# A nanobody against a phage coil-containing protein

The starting design is a 120-residue nanobody that lays its CDR3 along a strand of its target, a coil-containing protein from unclassified Caudoviricetes (possibly just one domain of it). All structures and outcomes here come from a prediction model, and real binding may differ.

Target: MSKDYKITTNIPHFNLTRFSGGISKGVCLNITKYVSYYESHGLRLTYKEVLQLKESMINFLRNNKGSEEACYQLEKGFTLETKHVKTLITDLHIYLNDPIHK

Starting nanobody: EVQLAESGGGLVEPGGSLRLSCAASGRIAGIYRMGWGRQAPGKQRELVATITSDGDIEYVDSVKGRFTISRDNAKNTVYLQMNSLKPEDTAVYYCNATRFLSVRSFSQSWGQGTQVTVSS

Co-folded model of the target and the binder:
Amino acid sequence: MSKDYKITTNIPHFNLTRFSGGISKGVCLNITKYVSYYESHGLRLTYKEVLQLKESMINFLRNNKGSEEACYQLEKGFTLETKHVKTLITDLHIYLNDPIHK
Amino acid sequence: EVQLAESGGGLVEPGGSLRLSCAASGRIAGIYRMGWGRQAPGKQRELVATITSDGDIEYVDSVKGRFTISRDNAKNTVYLQMNSLKPEDTAVYYCNATRFLSVRSFSQSWGQGTQVTVSS
């Protein structure tokens, strides 16, 4: 049985949920963006995929040299402004260091 | 996009029963999880019962033993049988569906809601 645990984030309209069980083996992270009260889009990521995402976002910031106009694409139709990329990197760092992964 | 049509809400006395139905239409391919959430006045919407296409069922503790979720995969319809209703169950009940878009991406849709009022 999968179980969802909410993780606090300051990114507007985003929800981060940690869970284990269900279809996915091991602990996974859901990153969800609410596009309206009736619709949301999400990504379900393994630990390895979260690590890869964090590194990709760090490279994005490096390659764009602090441009606030650039947007990072998490998935097709699922983008983040640069200021929220910085915030998400912090949230993912905390997630990746959670003792639940040991 | 998925359209979700709820029915079966109403006014009932404490201890009574109601059966909610929700039919999914439109882009129904890839729907894996269906369920029900509820939103009481002044509170955030919470999921209360879910069922997957494989038959995996989850309930929140406050409804276990009183609510039963079931699903007709052929009709893309989910049902919520609500027994032993209490005033604290009063809320707008929303149907929910989760559709897989790819290996790791998904979308969730909610219906317009149906009112359940438990009052003497």
């Amino acid at each position: 049985m999968s179980k969802d645990y909410k993780i606090t984030t300051n990114i507007p309209h985003f929800n981060l949920t940690r869970f284990s069980g269900g279809i996915s083996k091991g602990v996974c992270l859901n990153i969800t963006k609410y596009v309206s009260y009736y619709e949301s889009h999400g990504l379900r990521l393994t630990y390895k995929e979260v690590l890869q995402l964090k590194e990709s976002m760090i490279n994005f910031l490096r390659n764009n040299k602090g441009s606030e106009e650039a947007c990072y694409q998490l998935e097709k139709g699922f983008t983040l402004e640069t200021k929220h990329v910085k915030t998400l990197i912090t949230d993912l760092h905390i997630y990746l260091n959670d003792p639940i992964h040991k | 996009e998925v359209q979700l049509a709820e029915s079966g809400g109403g006014l009932v006395e404490p201890g009574g029963s109601l059966r909610l139905s929700c039919a999914a239409s439109g882009r129904i391919a890839g729907i894996y999880r269906m369920g029900w959430g509820r939103q009481a006045p002044g509170k955030q919407r919470e999921l209360v019962a879910t069922i997957t296409s494989d038959g995996d069922i989850e309930y929140v503790d406050s409804v276990k033993g009183r609510f039963t979720i079931s699903r007709d995969n052929a009709k893309n319809t989910v049902y919520l049988q609500m027994n032993s209703l209490k005033p604290e169950d009063t809320a707008v009940y929303y149907c929910n569906a989760t559709r897989f878009l790819s290996v790791r991406s998904f979308s969730q849709s909610w219906g317009q809601g149906t009112q359940v009022t438990v009052s003497s």

Numbering runs sequentially along each chain, without an antibody scheme. The nanobody's R104, F106, Q108 and W110 form backbone hydrogen bonds with the target's R44, G42, S40 and Y38, respectively. Framework residues Q39, R45 and Y94 surround target Y37, while E58 in CDR2 reaches target M1. Each mutant is built from and compared with the template, the best design so far. Substitutions always refer to the nanobody.

## The CDR3 strand and the CDR2 edge

The first mutant combines F106->E and Q108->H. F106 lies against target N30, G42 and L43, and Q108 adds a side-chain hydrogen bond to target S40. Predicted affinity is essentially unchanged. Both backbone bonds survive, and E106 forms a salt bridge with target R44, which may offset the lost ring contacts and side-chain bond.

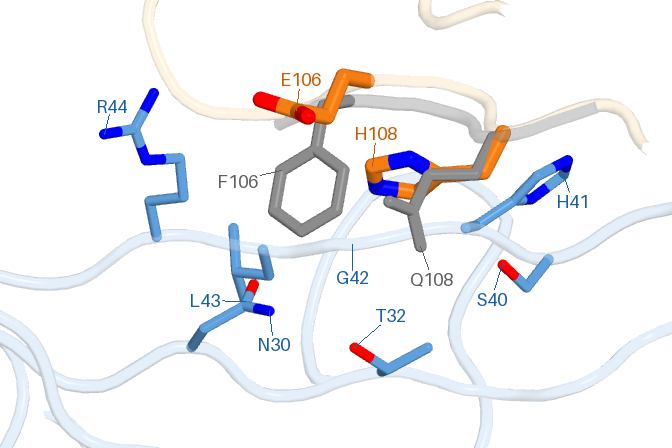
F106->E and Q108->H near target N30, S40, G42 and R44, with old side chains gray, new ones orange and target residues blue. The close-ups each come from a single predicted structure, whose polar contacts are dashed; the text goes by what most predictions agree on, which may be fewer bonds.

E58->Y replaces the residue touching target M1, while S102->R changes a CDR3 position with no steady partner. This mutant performs like the template in silico. Y58 loses the contact and R102 only grazes target E75. The nanobody's R33 also comes near target R44, bringing positive charges together.

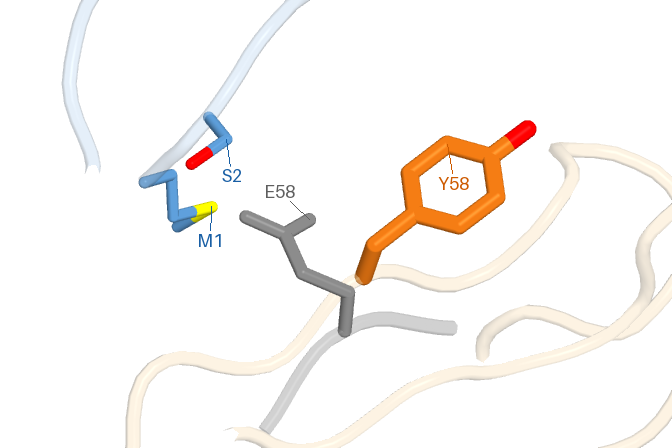
E58->Y beside target M1 and S2.

Next, F106->L and Q108->G remove the ring beside target L43 and the side chain bonded to target S40. The pair is predicted to impair binding. The model cannot place this mutant reliably; glycine's flexibility may loosen the strand, but either substitution could be responsible.

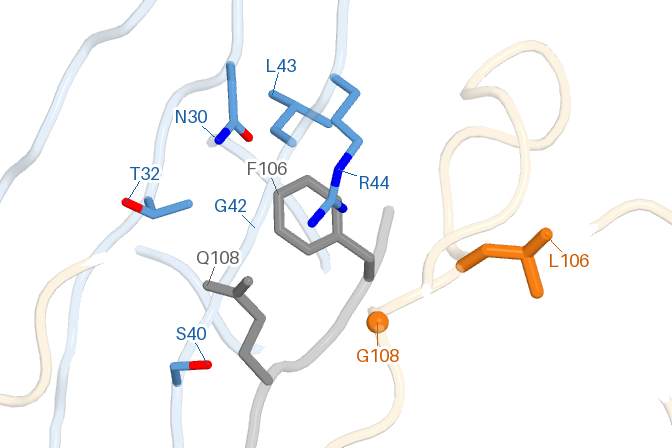
F106->L and Q108->G near target N30, S40, G42 and L43.

F106->L is then paired with R33->L, at a CDR1 position lacking steady contacts. Predicted affinity falls, and the binding mode becomes uncertain. Leucine at 106 is common to both setbacks and may fit poorly, although it is never tested alone.

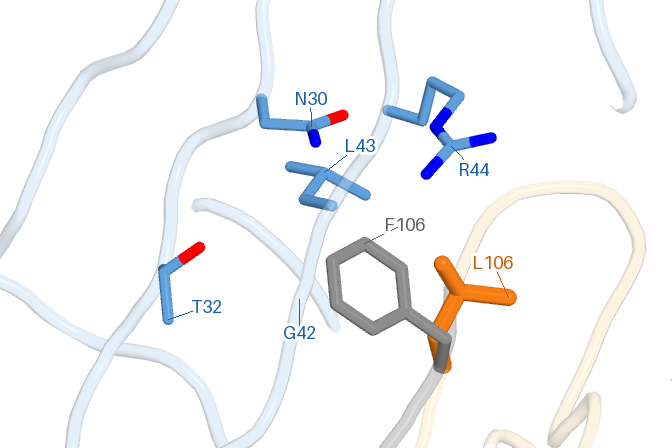
F106->L beside target N30, G42, L43 and R44.

The single substitution E58->M puts a hydrophobic side chain at the position touching target M1. It is predicted to leave binding about the same. M58 finds no lasting partner, suggesting that the original contact contributes little.

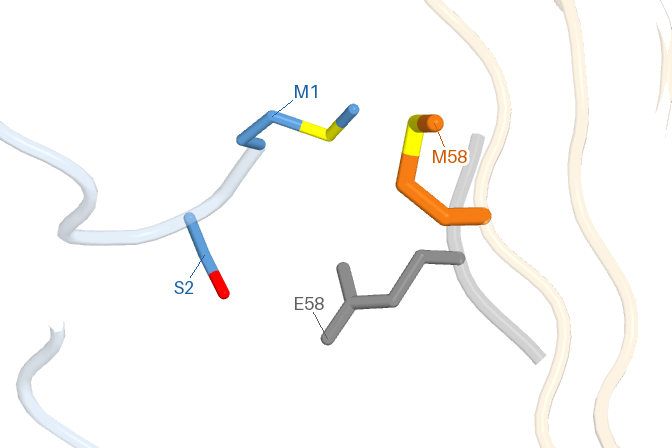
E58->M beside target M1 and S2.

S107->P and Q108->N alter neighbors that contact target H41 and S40, respectively. Together they are predicted to destabilize the complex. No dependable arrangement emerges. Proline restricts the backbone and may distort the strand, though the shorter asparagine could also contribute.

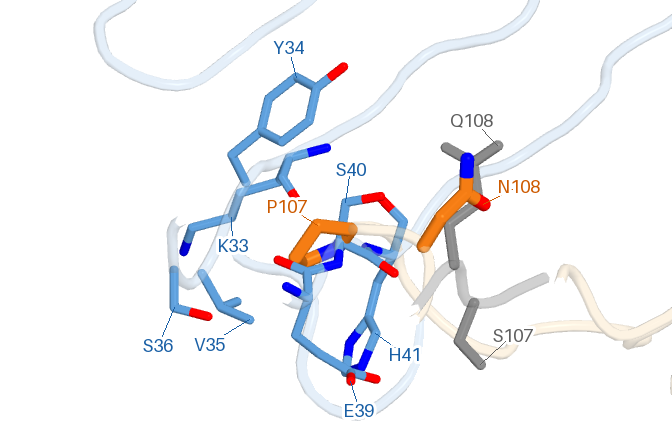
S107->P and Q108->N, overlaid on the template's pose, near target E39, S40 and H41.

Another mutant carries S105->L and F106->M. S105 only brushes target G42, L43 and E75, whereas F106 rests against target N30, G42 and L43. The mutant underperforms in silico. Its placement is too uncertain to read contacts from, but leucine may crowd a site that accommodates serine.

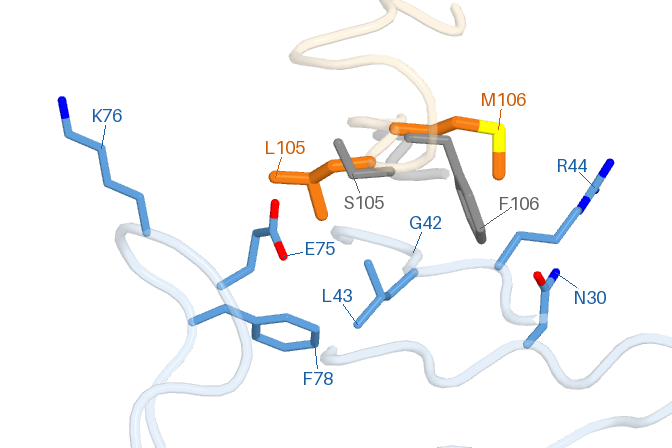
S105->L and F106->M near target N30, G42, L43 and E75.

E58->H and F106->S change the residues touching target M1 and the patch around target L43. Predicted affinity holds roughly level. H58 makes no steady contact, S106 keeps the backbone bond to target G42, and the nanobody's R104 now leans on target L43. The ring thus seems dispensable in this setting, provided the strands stay paired.

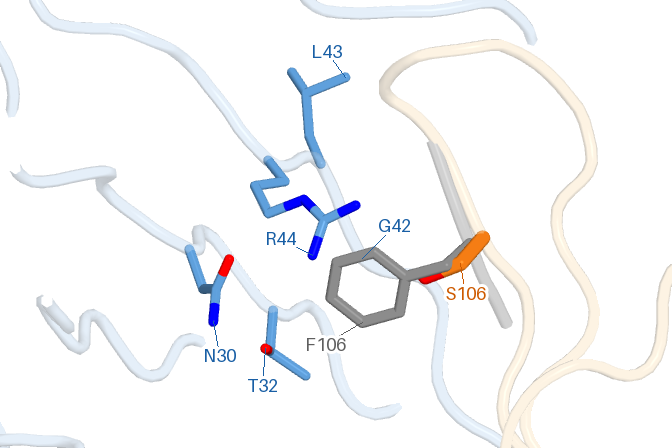
F106->S beside target N30, G42 and L43.

## CDR1 and the surroundings of target R44

R33->I removes a positive charge with no steady partner, and E58->D shortens the acid touching target M1. This mutant is predicted to improve binding and becomes the template. D58 hydrogen-bonds to target S2, I33 lightly touches target R44, and F106 now lies against that arginine too. Relief of charge repulsion and the new hydrogen bond are both plausible causes.

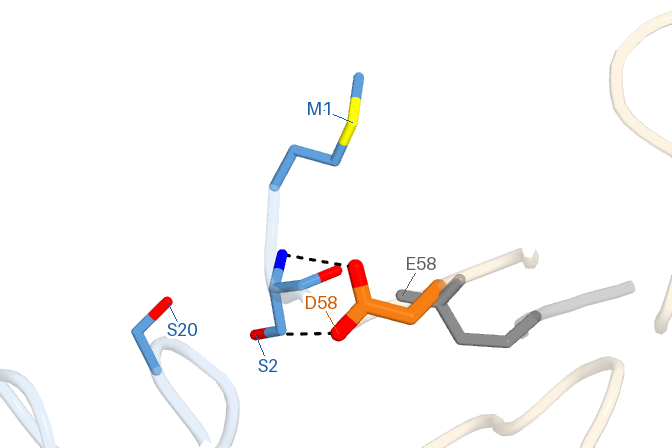
E58->D near target M1, S2 and S20.

Q108->H now appears alone, replacing the glutamine bonded to target S40. Predicted affinity drops, and the model no longer settles on a pose. Histidine was tolerated alongside E106 in the earlier template, so its effect seems to depend on context; the contacts do not show why.

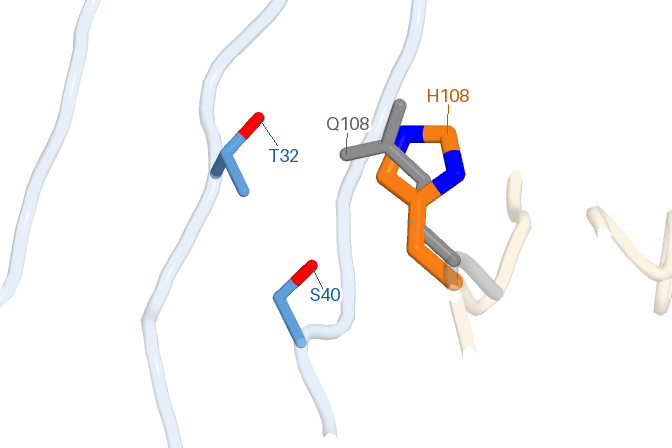
Q108->H beside target T32 and S40.

R104->G and F106->I alter the heart of CDR3. R104 rests on target L45 and forms a salt bridge with target E49, while F106 covers target N30 and G42 through R44. The pair is predicted to destabilize the complex severely. No reliable pose remains, plausibly because glycine gives up charge, packing and backbone rigidity at once, though isoleucine may share the blame.

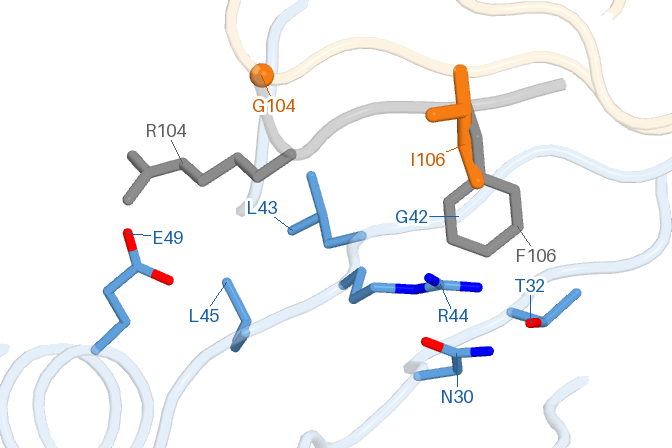
R104->G and F106->I, overlaid on the template's pose, near target N30, L43, R44, L45 and E49.

Y32->W enlarges a CDR1 ring touching target I23, while R104->A trims the arginine that reaches target L45 and E49. The result underperforms in silico. Its orientation is unresolved, but a second setback involving R104 suggests that the long, charged side chain matters.

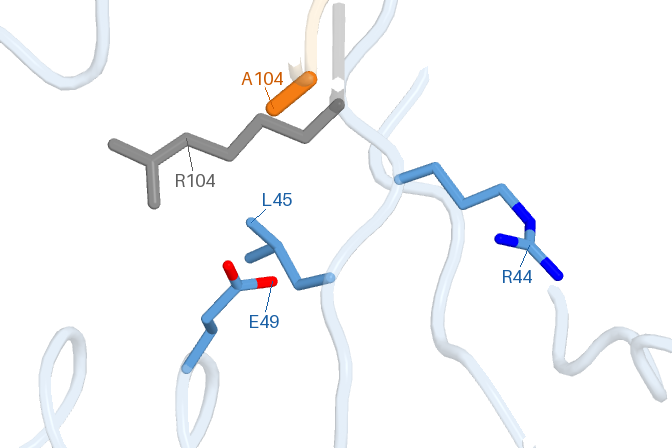
R104->A beside target R44, L45 and E49.

Y32->W, again at the contact with target I23, is next joined by S109->K, replacing a serine hydrogen-bonded to target E39. Predicted affinity hardly moves. W32 keeps the contact, while K109 merely skims target Y38 and forms no salt bridge. Tolerance of tryptophan here points toward R104->A as the previous mutant's problem.

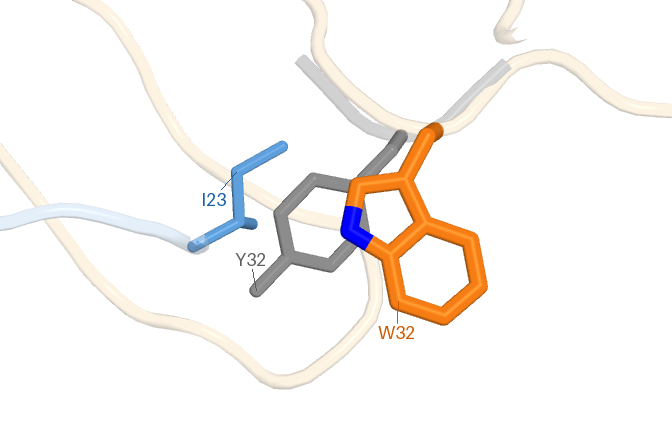
Y32->W beside target I23.

S105->D and F106->V change a serine lightly touching target G42 and L43, and the ring covering that patch. They are predicted to impair binding sharply. The model offers no trustworthy complex. Aspartate may be repelled by nearby target E75, and valine may fit the ring's site poorly.

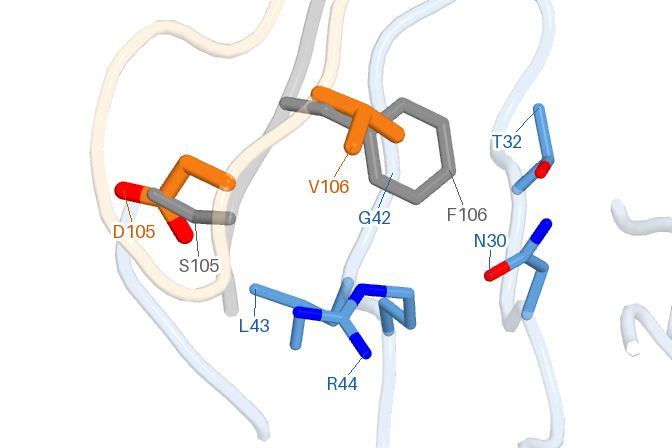
S105->D and F106->V near target N30, G42, L43 and R44.

F100->Y adds a hydroxyl to a CDR3 ring lying against target I23 and R44, and S109->H replaces the serine bonded to target E39. In silico, the mutant matches the template. Y100 hydrogen-bonds to target R44 and H109 rests against target E39, but Y32 leaves target I23. Gains and losses apparently balance.

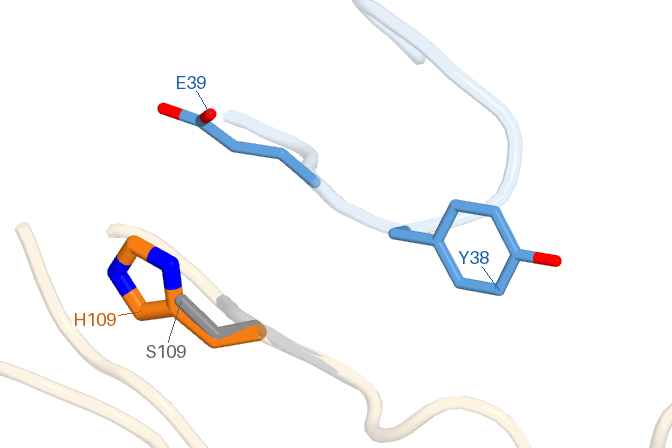
S109->H beside target Y38 and E39.

## The strand around target S40 and the loop at G22

S107->I replaces a serine that, in this template, barely reaches target E39, S40 and H41. Predicted affinity rises, and the substitution is carried forward. I107 nestles against target E39 and H41, and F106 gains target T32, although S109 loses its hydrogen bond. Isoleucine's branching near the backbone favors strands, so it probably supports the pairing as well as filling space.

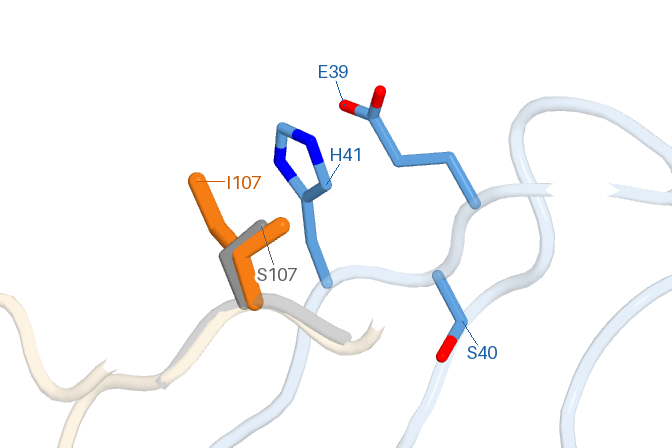
S107->I beside target E39, S40 and H41.

T98->D changes a CDR3 residue without steady contacts, and Q108->R replaces the glutamine bonded to target S40. The pair is predicted to stabilize the complex, giving a new template. D98 still has no target partner, and R108 keeps only the backbone bond, so local contacts do not explain the gain. Elsewhere, I33, L47 and D56 settle against target R44, F19 and G22, respectively, while Y32 and F100 leave target I23, suggesting a shift in how the nanobody sits.

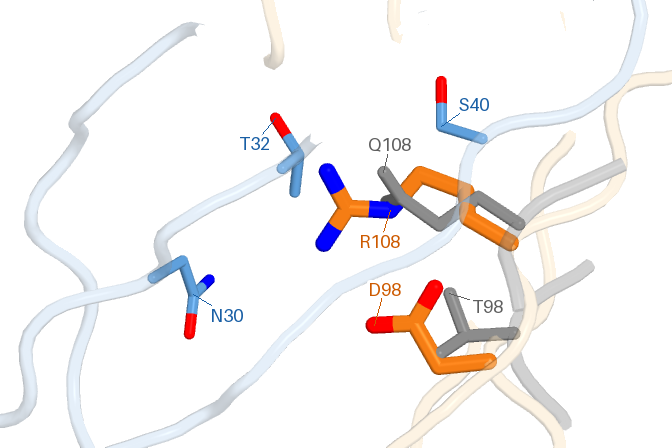
T98->D and Q108->R, with target N30, T32 and S40.

D56->K reverses the charge of a CDR2 residue that touches target G22 and hydrogen-bonds to the backbone of target I23. Alongside it, I107->L reshapes the side chain against target E39 and H41. This mutant underperforms in silico. K56 loses the hydrogen bond, L107 retains only target H41, and D58 slips off target S20. Lysine cannot accept a hydrogen bond as aspartate does, but either site could account for the decline.

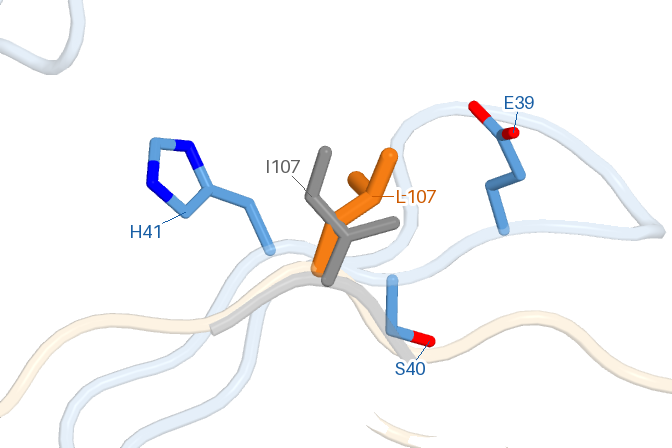
I107->L beside target E39, S40 and H41.

Y32->F removes the hydroxyl from a ring just grazing target R44, and F100->D puts an acid in place of the ring resting on that arginine. The mutant is predicted to improve binding, and both substitutions are kept. D100 forms a salt bridge with target R44, and F32 spreads over target G21, G22 and R44. T52 and D54 also close in on the target's G22 loop, while I33 and D58 give up contacts. Charge pairing and a closer fit over the exposed glycines may both help.

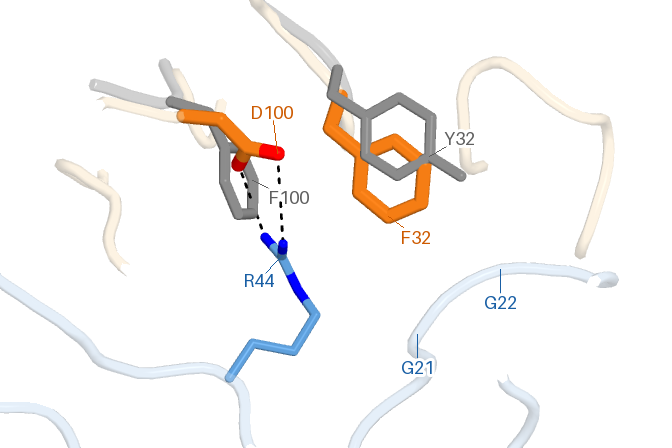
Y32->F and F100->D near target G21, G22 and R44.

## The assembled interface

This last template is the best design overall. It far outperforms the starting nanobody in silico, and its interface is confidently modelled. It carries Y32->F, R33->I, E58->D, T98->D, F100->D, S107->I and Q108->R.

Final nanobody: EVQLAESGGGLVEPGGSLRLSCAASGRIAGIFIMGWGRQAPGKQRELVATITSDGDIDYVDSVKGRFTISRDNAKNTVYLQMNSLKPEDTAVYYCNADRDLSVRSFIRSWGQGTQVTVSS

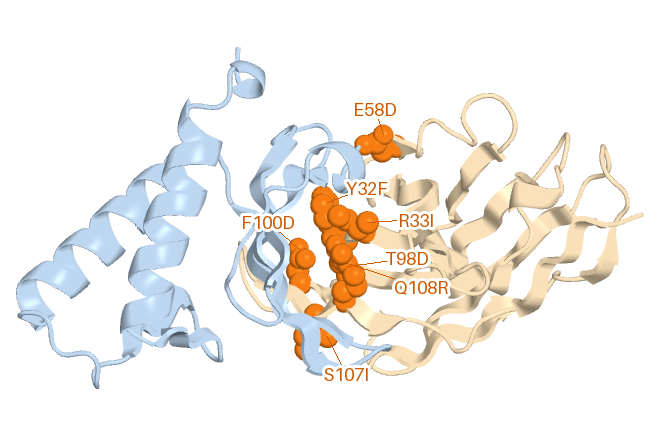
The final complex, with the target pale blue, the nanobody pale orange and side chains that differ from the start as orange spheres.

The predictions favor a nanobody that pairs its backbone with target Y38 through R44 and keeps its framework around target Y37. Along that strand, they favor arginine at 104, reaching target L45 and E49 or E75, and isoleucine at 107, against target E39 and H41. Phenylalanine at 106 makes the broadest contact, although glutamate and serine are tolerated there in paired substitutions.

Around target R44, the favored combination is uncharged I33, acidic D100 and aromatic F32, which also covers target G21 and G22. The CDR2 aspartates at 54 and 56 supply hydrogen bonds to target I23 and S20. Of the kept substitutions, only S107->I is tested alone, so the others are supported as pairs.

The predictions argue against trimming R104, replacing S105 with leucine or aspartate, swapping F106 for an aliphatic residue or methionine, putting proline at 107 or glycine at 108, and reversing the charge at 56. Each of these cautions rests on mutants with a second substitution.